The target is a stress responsive alpha-beta barrel from Rhodobacterales, with the sequence: MILHCVFCNFSDEARAVEQHAVLSELRDFALSIRRCMSAEFGPNRDFEQKTQDYSYGFVLQFKDKDALDEYAKHPTHMALAARLVDLCVGGADSILVYDLEVED

The starting binder is an antibody Fv: VH: QVQLVQSGAEVKKPGASVKVSCKASGYTFTFYAIHWVRQAPGQGLEWMGYIFPTLNLEKYAQNFQDRVTMTRDTSISTAYMELSRLRSDDTAVYYCARRDNLESKKLDSYWGQGTTVTVSS VL: DIVMSQSPSSLSASVGDRVTITCKSSQSVRHSYSGRNMFAWYQQKPGKSPKLLIYWGNKLQSGVPDRFSGSGSGTDFTLTISSLQPEDFATYYCQQFLRSWTFGQGTKLEIK

Predicted complex (target, then binder):
């Protein structure tokens, strides 16, 4: 299993309605991939006050790397990712990605 | 040590295309965007756009939107910038650059050595 | 696009002089959530790649001499060199990185 973990820092200009729209579309698209097992989205509550610069994140669970590649290469994902990144401070320079290999 | 090593100088005729490479080392290539910046002789720095390798996501400056293509090959940690329909005013040094994640406690930037592209009749 | 306007475009000075270079952005480059200015100063010598001097508007990059300092916030930023050294004759660029990248036109600092 692969956990595709994405963390971002929304800009001051990124309105809540625009954030919600792109994140909802991204979630719906991810879950349409047959080998995408789950999609969890949420604000960073930063309870230990260690990551205050990352305001939001999501974790997508894929069966394997081939499923992640199918998602990543898909034109729908590429368009949604572009919209998401345009809502972030410095665009892609504030995007943090982890791909964790985990037990099935 | 983070390094960005670019391909060698190129001489082109108007109307041709050029493809400049930028090989990254010393870090996980997919974690950071690669920006492209050019500098015409005696001129300032002009941002052309970036590619984010993990997502194969690119953003181009408006002036280059219809002539530039940025790509990557993650297997060799290399980014590419292709500029088409070259004009004499595209004569410049072309840089690739990477910045630390904006949320880092330090905010370093790293630049390739530059690639001179000369466009002449 | 956020436009960056540097002043002056060129400057002649002597070793030991205090020099200031200003940069104005067409809109604020301050990110209110983090409280940081997404603003940098670069130095470039002929035939060399740009070198980062100052980030977040006022933070000195590691290895940069403390005669360099940055100040300002939002739209108005200043680079100060307190006592010029021979190696400081170069071209200086401001940059915003709040949205994409935009550079100022440059300030060429020449020996008098």
């Amino acid at each position: 299993m692969i956990l595709h973990c994405v963390f971002c820092n929304f800009s001051d200009e990124a309105r809540a309605v625009e954030q919600h729209a792109v994140l909802s579309e991204l979630r719906d698209f991810a879950l349409s991939i047959r080998r995408c097992m789950s999609a969890e989205f949420g604000p960073n509550r930063d309870f230990e006050q260690k990551t205050q610069d990352y305001s939001y994140g999501f974790v997508l669970q894929f069966k394997d790397k081939d499923a992640l590649d199918e998602y990543a290469k898909h034109p729908t994902h590429m368009a949604l990712a572009a919209r998401l990144v345009d809502l972030c401070v410095g665009g892609a320079d504030s995007i943090l990605v982890y791909d964790l290999e985990v037990e099935d | 040590q983070v390094q960005l090593v670019q391909s060698g100088a190129e001489v082109k005729k108007p109307g041709a295309s050029v493809k400049v490479s930028c090989k990254a080392s010393g870090y996980t290539f997919t974690f950071y965007a690669i920006h492209w910046v050019r500098q015409a002789p005696g001129q300032g720095l002009e941002w052309m756009g970036y590619i984010f390798p993990t997502l194969n996501l690119e953003k181009y400056a408006q002036n280059f939107q219809d002539r530039v293509t940025m790509t990557r090959d993650t297997s060799i940690s290399t980014a590419y910038m292709e500029l088409s329909r070259l004009r004499s005013d595209d004569t410049a040094v072309y840089y690739c650059a990477r910045r630390d994640n904006l949320e880092s406690k330090k905010l370093d930037s790293y630049w390739g050595q530059g690639t001179t592209v000369t466009v002449s009749s | 696009d956020i436009v960056m306007s540097q002043s002056p475009s060129s400057l002649s000075a002597s070793v030991g002089d205090r020099v200031t270079i200003t940069c104005k952005s067409s809109q604020s480059v301050r990110h209110s959530y983090s409280g940081r200015n997404m603003f940098a100063w670069y130095q470039q010598k002929p035939g060399k790649s740009p070198k980062l001097l100052i980030y977040w508007g006022n933070k000195l990059q590691s290895g940069v001499p403390d005669r360099f300092s940055g100040s300002g916030s939002g739209t108005d930023f200043t680079l100060t060199i307190s006592s010029l050294q021979p190696e400081d004759f170069a071209t200086y660029y401001c940059q915003q990185f709040l949205r994409s990248w935009t550079f100022g036109q440059g300030t060429k600092l020449e020996i008098k």

Binder residues carry the prefix H: or L: for the heavy or light chain, and target residues have none. Numbering is sequential along each chain. All structures and outcomes here are computed rather than measured, and real binding may differ.

The site combines nonpolar surface with acidic residues. Target V89 lies against H:L102, L:H31, L:M38 and L:L98, while D93 hydrogen bonds with H:H35 and L:W101. CDR-H2 covers A82, V85, A92, I95 and V97. Salt bridges join H:K59 to D86, L:R36 to D53 and L:R99 to E13. Each mutant is built on and compared with the baseline, the best design so far.

H:F52R, in CDR-H2, is computed to be unfavorable. The phenylalanine rests on A92 and I95, whereas the arginine mutant cannot be placed reliably. A charged group probably suits this nonpolar patch less well than an aromatic ring.

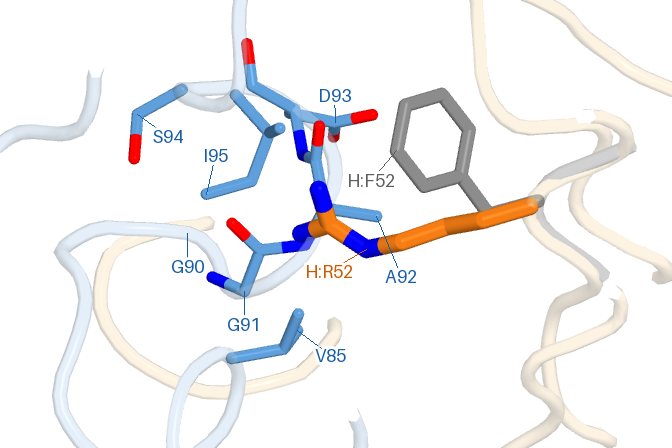
H:F52R laid onto the baseline pose near A92 and I95, with the old side chain gray, the new one orange and target residues blue. Dashes in these pictures mark polar contacts in a single prediction; the description keeps to bonds found in a majority of the models.

The CDR-H3 pair H:N101D/H:E103P is also computed to be unfavorable. In the baseline, H:N101 sits just within reach of D93, while H:E103 hydrogen bonds to N9 and lies against D53 and Y54. The mutant's pose is uncertain. An added carboxylate near D93 and a loop constrained by proline are both possible costs.

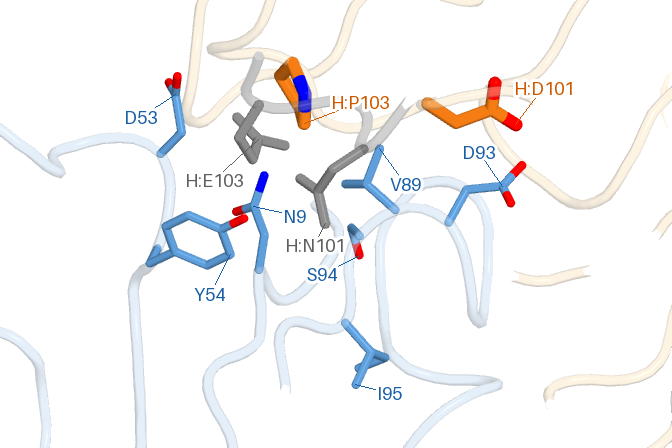
H:N101D/H:E103P laid onto the baseline pose beside N9, D53, Y54 and D93.

H:E103A/L:L98Y is computed to be strongly favorable and becomes the baseline. The alanine gives up the bond to N9 but fits against Y54 and L96, with its backbone bonding to Y54. Removing a negative charge beside D53 may also help. In CDR-L3, tyrosine keeps the leucine's contact with V89 and its backbone bond to G90, adding contact with S11 and a hydrogen bond to the D12 backbone. Nearby, L:R99 gains a salt bridge to D86. The gain cannot be divided between the replacements.

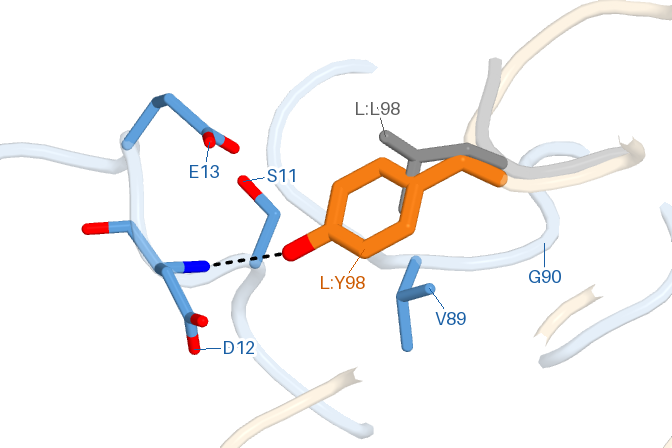
L:L98Y with S11, D12, V89 and G90.

For L:H31N/L:Y98I, the computed effect is unfavorable. Both positions still touch V89, but the CDR-L1 asparagine bonds to S11 where histidine bonded to the F10 backbone. Isoleucine loses the tyrosine's hold on S11 and D12. Either lost link to this loop's backbone could account for the result.

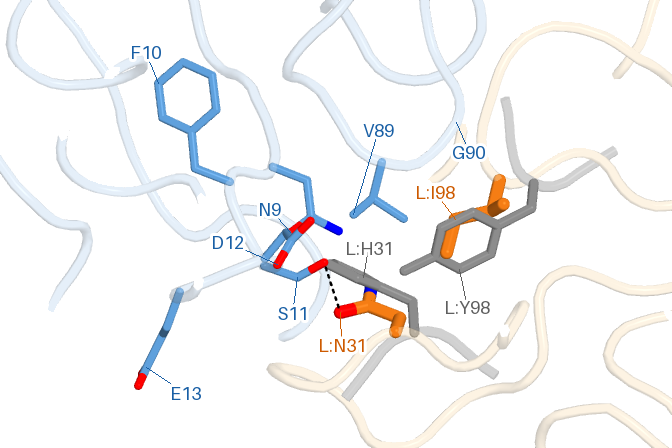
L:H31N/L:Y98I beside F10, S11, D12 and V89.

L:Y98F alone is computed to be unfavorable. Phenylalanine preserves the contacts with S11, V89 and G90 but loses the hydrogen bond to the D12 backbone, and L:S32 loses its backbone bond to D12. Since only the hydroxyl is removed, this mutant isolates its value, which probably lies in anchoring that loop.

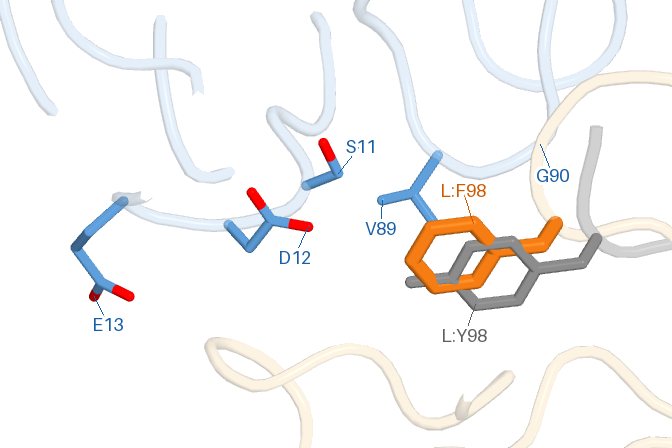
L:Y98F with S11, D12, V89 and G90.

H:L55N/H:R99H is computed to be strongly unfavorable. The CDR-H2 leucine lies on A81 in a target helix, and the CDR-H3 arginine only grazes D93. No dependable pose emerges for the mutant. It may suffer from placing a polar amide on a nonpolar surface, or from losing positive charge near D93.

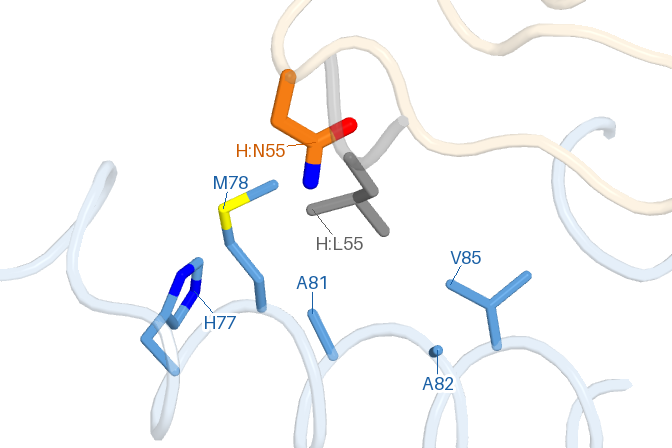
H:L55N near H77, M78, A81, A82 and V85.

The computed outcome of H:L55Y/L:Y98L is likewise strongly unfavorable. The larger heavy-chain residue meets H77 instead of A81. The light-chain leucine retains V89 and G90 but gives up S11 and D12, and H:N101 loses a bond to the D93 backbone. The result agrees with the other losses of L:Y98, although H:L55Y may add its own penalty.

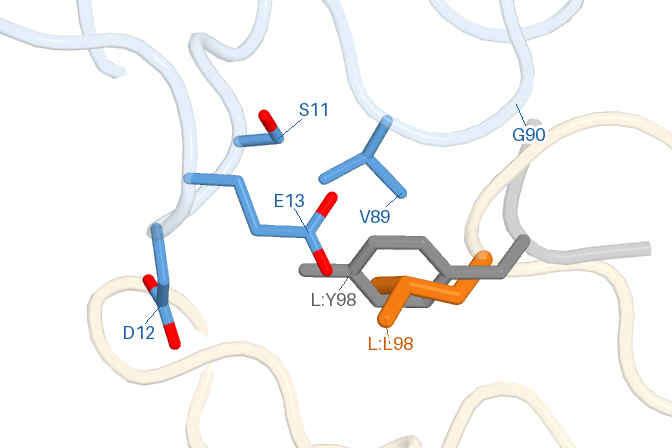
L:Y98L with S11, D12, V89 and G90.

H:T30S/H:L102P is computed to be unfavorable. Neither residue at H:30 makes lasting contact with the target. H:L102 lies against D93 and S94 and forms a backbone hydrogen bond with D93, whereas proline keeps only the S94 contact. Proline lacks an amide hydrogen and restricts the loop, making it the likelier cause.

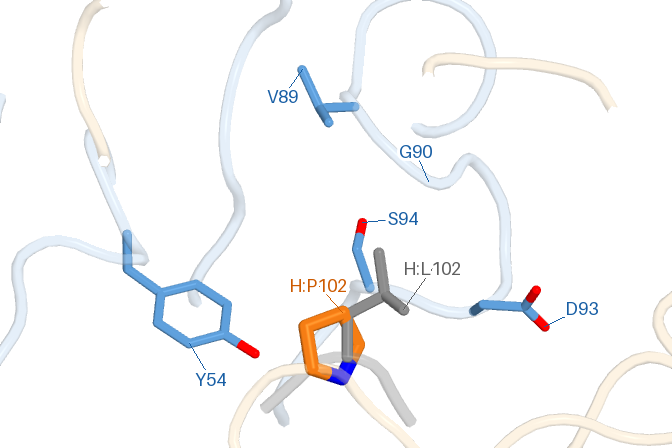
H:L102P near V89, D93 and S94.

With H:F31Q/L:Y33R the computed effect is favorable, and both replacements enter the baseline. Position H:31 has no stable target partner before or after. In CDR-L1, the tyrosine bonds to the N44 backbone and touches D53, Y54 and S55. Arginine instead bonds to the Q52 backbone and lies along Q52, D53 and S55. Its charge plausibly complements D53, although no salt bridge is seen, and an indirect benefit from glutamine remains possible.

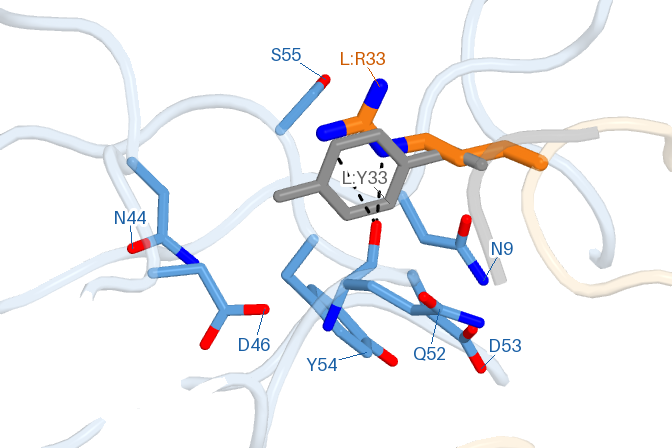
L:Y33R among N44, Q52, D53, Y54 and S55.

L:R30K/L:R99Y is computed to be about neutral and is not carried forward. Either basic residue at L:30 only brushes D12. At L:99, tyrosine exchanges the arginine's marginal contacts for hydrogen bonds to S11 and E13. These bring no clear gain, perhaps because polar groups must give up water to form them.

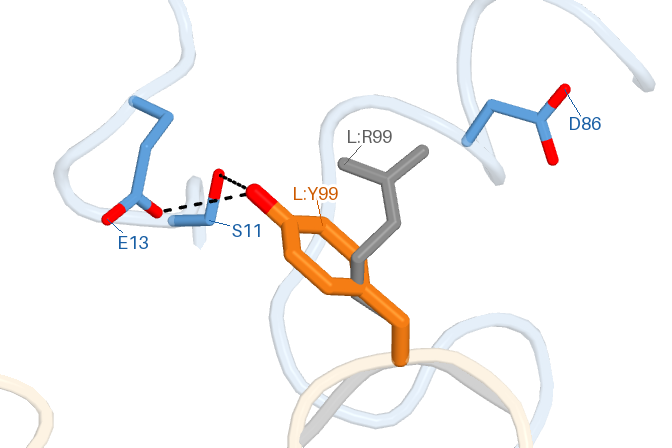
L:R99Y with S11, E13 and D86.

A strongly unfavorable effect is computed for H:F52P/H:A103Y. Proline nearly abandons the phenylalanine's contact with A92. Tyrosine adds I95 to the alanine's contacts with Y54 and L96, but nearby H:N101 loses its contact with S94 and its bond to the I95 backbone. The bulky ring may displace CDR-H3, while proline may distort CDR-H2.

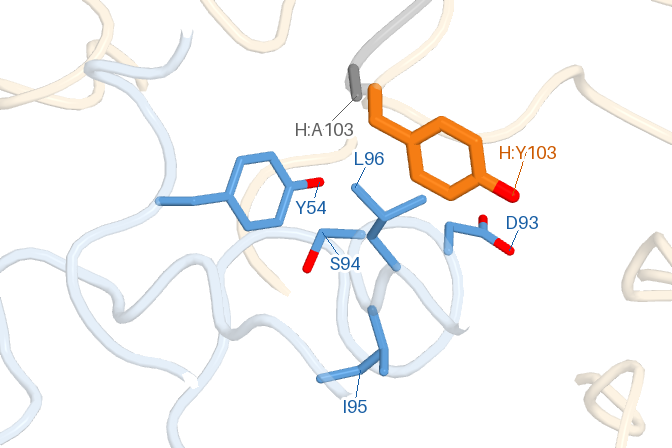
H:A103Y against Y54, I95 and L96.

H:Y50K/L:R33K is also computed to be strongly unfavorable. At H:50, in CDR-H2, lysine only skims the A92 surface that tyrosine covers. At L:33, lysine keeps the charge but loses the bond to the Q52 backbone and the close fit along Q52, D53 and S55. Positive charge alone appears to be a poor substitute for shape and hydrogen bonding, even at an acidic site.

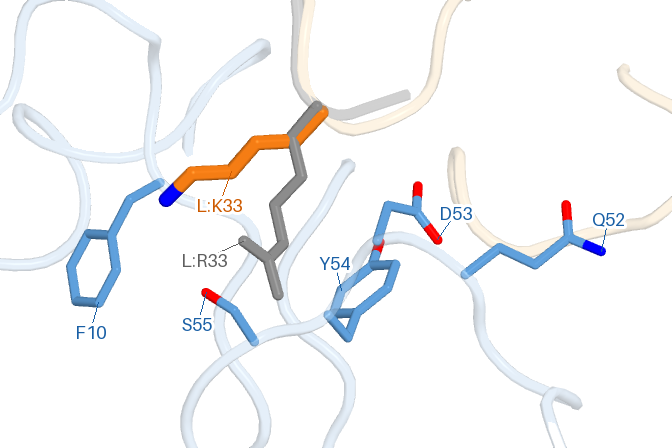
L:R33K beside Q52, D53 and S55.

The single replacement H:T54A is computed to be favorable and joins the baseline. Alanine maintains the threonine's contact with V97, and neighboring H:L55 now reaches V97 too. Removing a branched, polar side chain may let CDR-H2 settle more easily on this nonpolar strand residue, despite some lost CDR-L1 contact with D53 and S55.

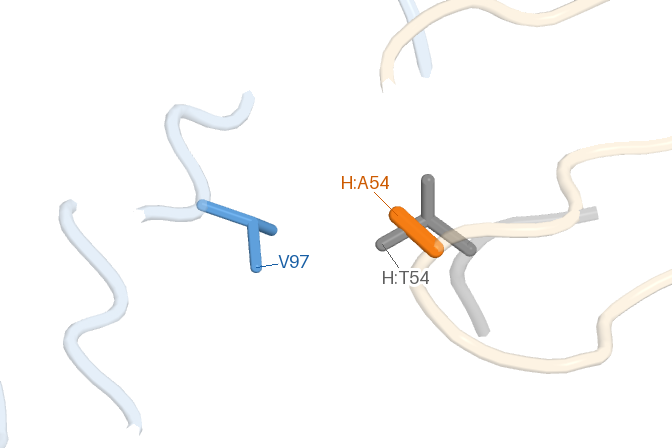
H:T54A against V97.

H:N101S/L:S34D is computed to be unfavorable. The asparagine touches S94 and hydrogen bonds to Y54 and to the backbones of D93 and I95, while the shorter serine keeps only the Y54 bond. In CDR-L1, aspartate brings a negative charge close to D53. Both the thinner bond network and charge repulsion are plausible costs.

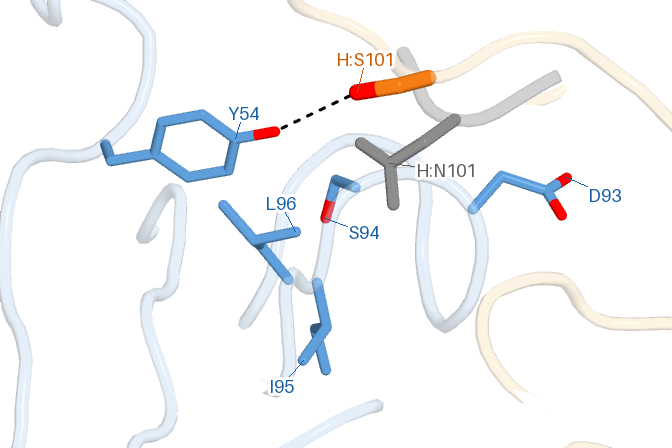
H:N101S with Y54, D93, S94 and I95.

For H:K59V/L:F97K, the computed result is unfavorable. Valine removes the CDR-H2 salt bridge to D86. In CDR-L3, lysine replaces a phenylalanine that hardly reaches G90 and forms a salt bridge to D93, but H:N101 and H:L102 each lose an interaction with that aspartate. The new ion pair seems not to repay these losses.

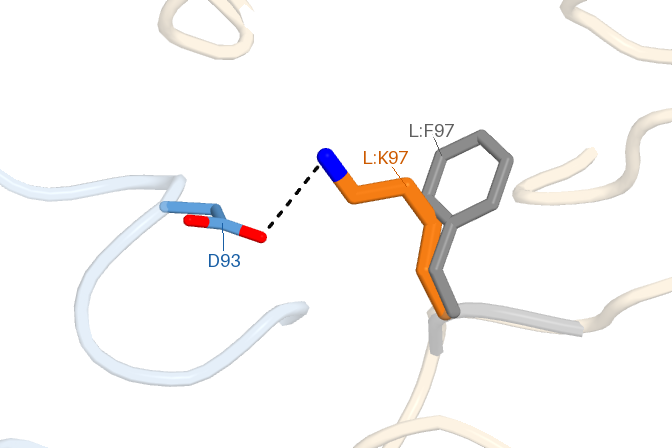
L:F97K beside D93.

H:N101S/L:S32P is computed to be unfavorable as well. Serine at H:101 again retains only the bond to Y54. L:S32 holds D12 through both its backbone and its hydroxyl, whereas proline merely rests against S11. Adjacent L:H31 also loses its bond to F10, so the penalty may arise in either chain.

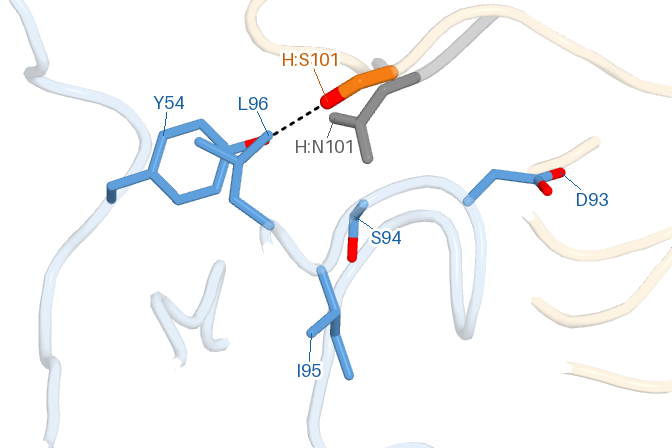
H:N101S near Y54, D93, I95 and L96.

The computed effect of H:K59N/L:H31L is unfavorable. Asparagine loses the D86 salt bridge and finds no steady partner. Leucine touches V89 and D53 but cannot reproduce the histidine's bond to the F10 backbone, and H:N101 loses its bonds to Y54 and D93. New packing apparently fails to replace these polar interactions.

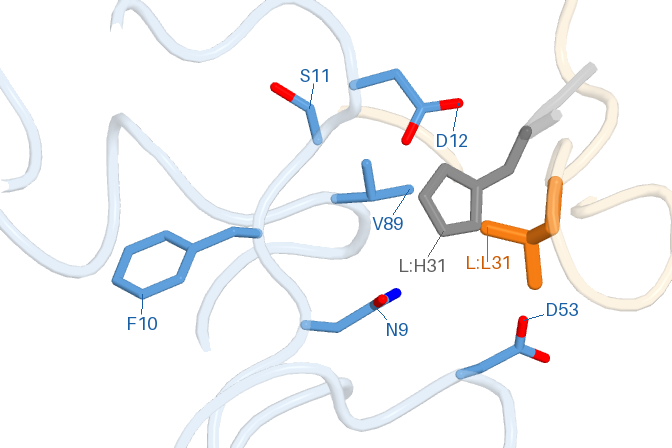
L:H31L among F10, S11, D53 and V89.

The best design carries H:F31Q/H:T54A/H:E103A/L:Y33R/L:L98Y. It is computed to be far more favorable than the start, and its interface is predicted with confidence. Its sequence is: VH: QVQLVQSGAEVKKPGASVKVSCKASGYTFTQYAIHWVRQAPGQGLEWMGYIFPALNLEKYAQNFQDRVTMTRDTSISTAYMELSRLRSDDTAVYYCARRDNLASKKLDSYWGQGTTVTVSS VL: DIVMSQSPSSLSASVGDRVTITCKSSQSVRHSRSGRNMFAWYQQKPGKSPKLLIYWGNKLQSGVPDRFSGSGSGTDFTLTISSLQPEDFATYYCQQFYRSWTFGQGTKLEIK

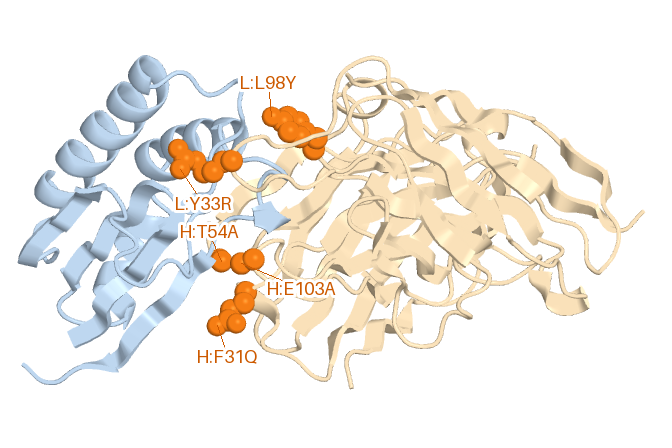
The final complex, with the target pale blue, the binder pale orange and side chains that differ from the start as orange spheres.

Against this target, the predictions favor a binder that covers nonpolar surface while hydrogen bonding to exposed backbone. The clearest case is tyrosine at L:98, which covers V89 and reaches the D12 backbone. L:H31 and L:S32 secure the same loop at F10 and D12. In CDR-H3, the favored arrangement has asparagine at H:101 and leucine at H:102 along D93 to I95, followed by a small alanine against Y54 and L96. CDR-H2 does best with aromatic rings at H:50 and H:52 over A92, alanine at H:54 against V97, and leucines at H:55 and H:57 on the nearby strand and helix. Positive charge suits particular places, with lysine at H:59 facing D86 and arginine at L:33 beside D53.

The predictions disfavor proline at the contact positions tested, acidic residues near D53 or D93, and charged replacements for the aromatics over A92. Extra contacts also fare poorly when they come at the expense of bonds to the target backbone. Single replacements support the preferences at H:52, H:54 and L:98, while the rest are inferred from paired replacements and modelled contacts.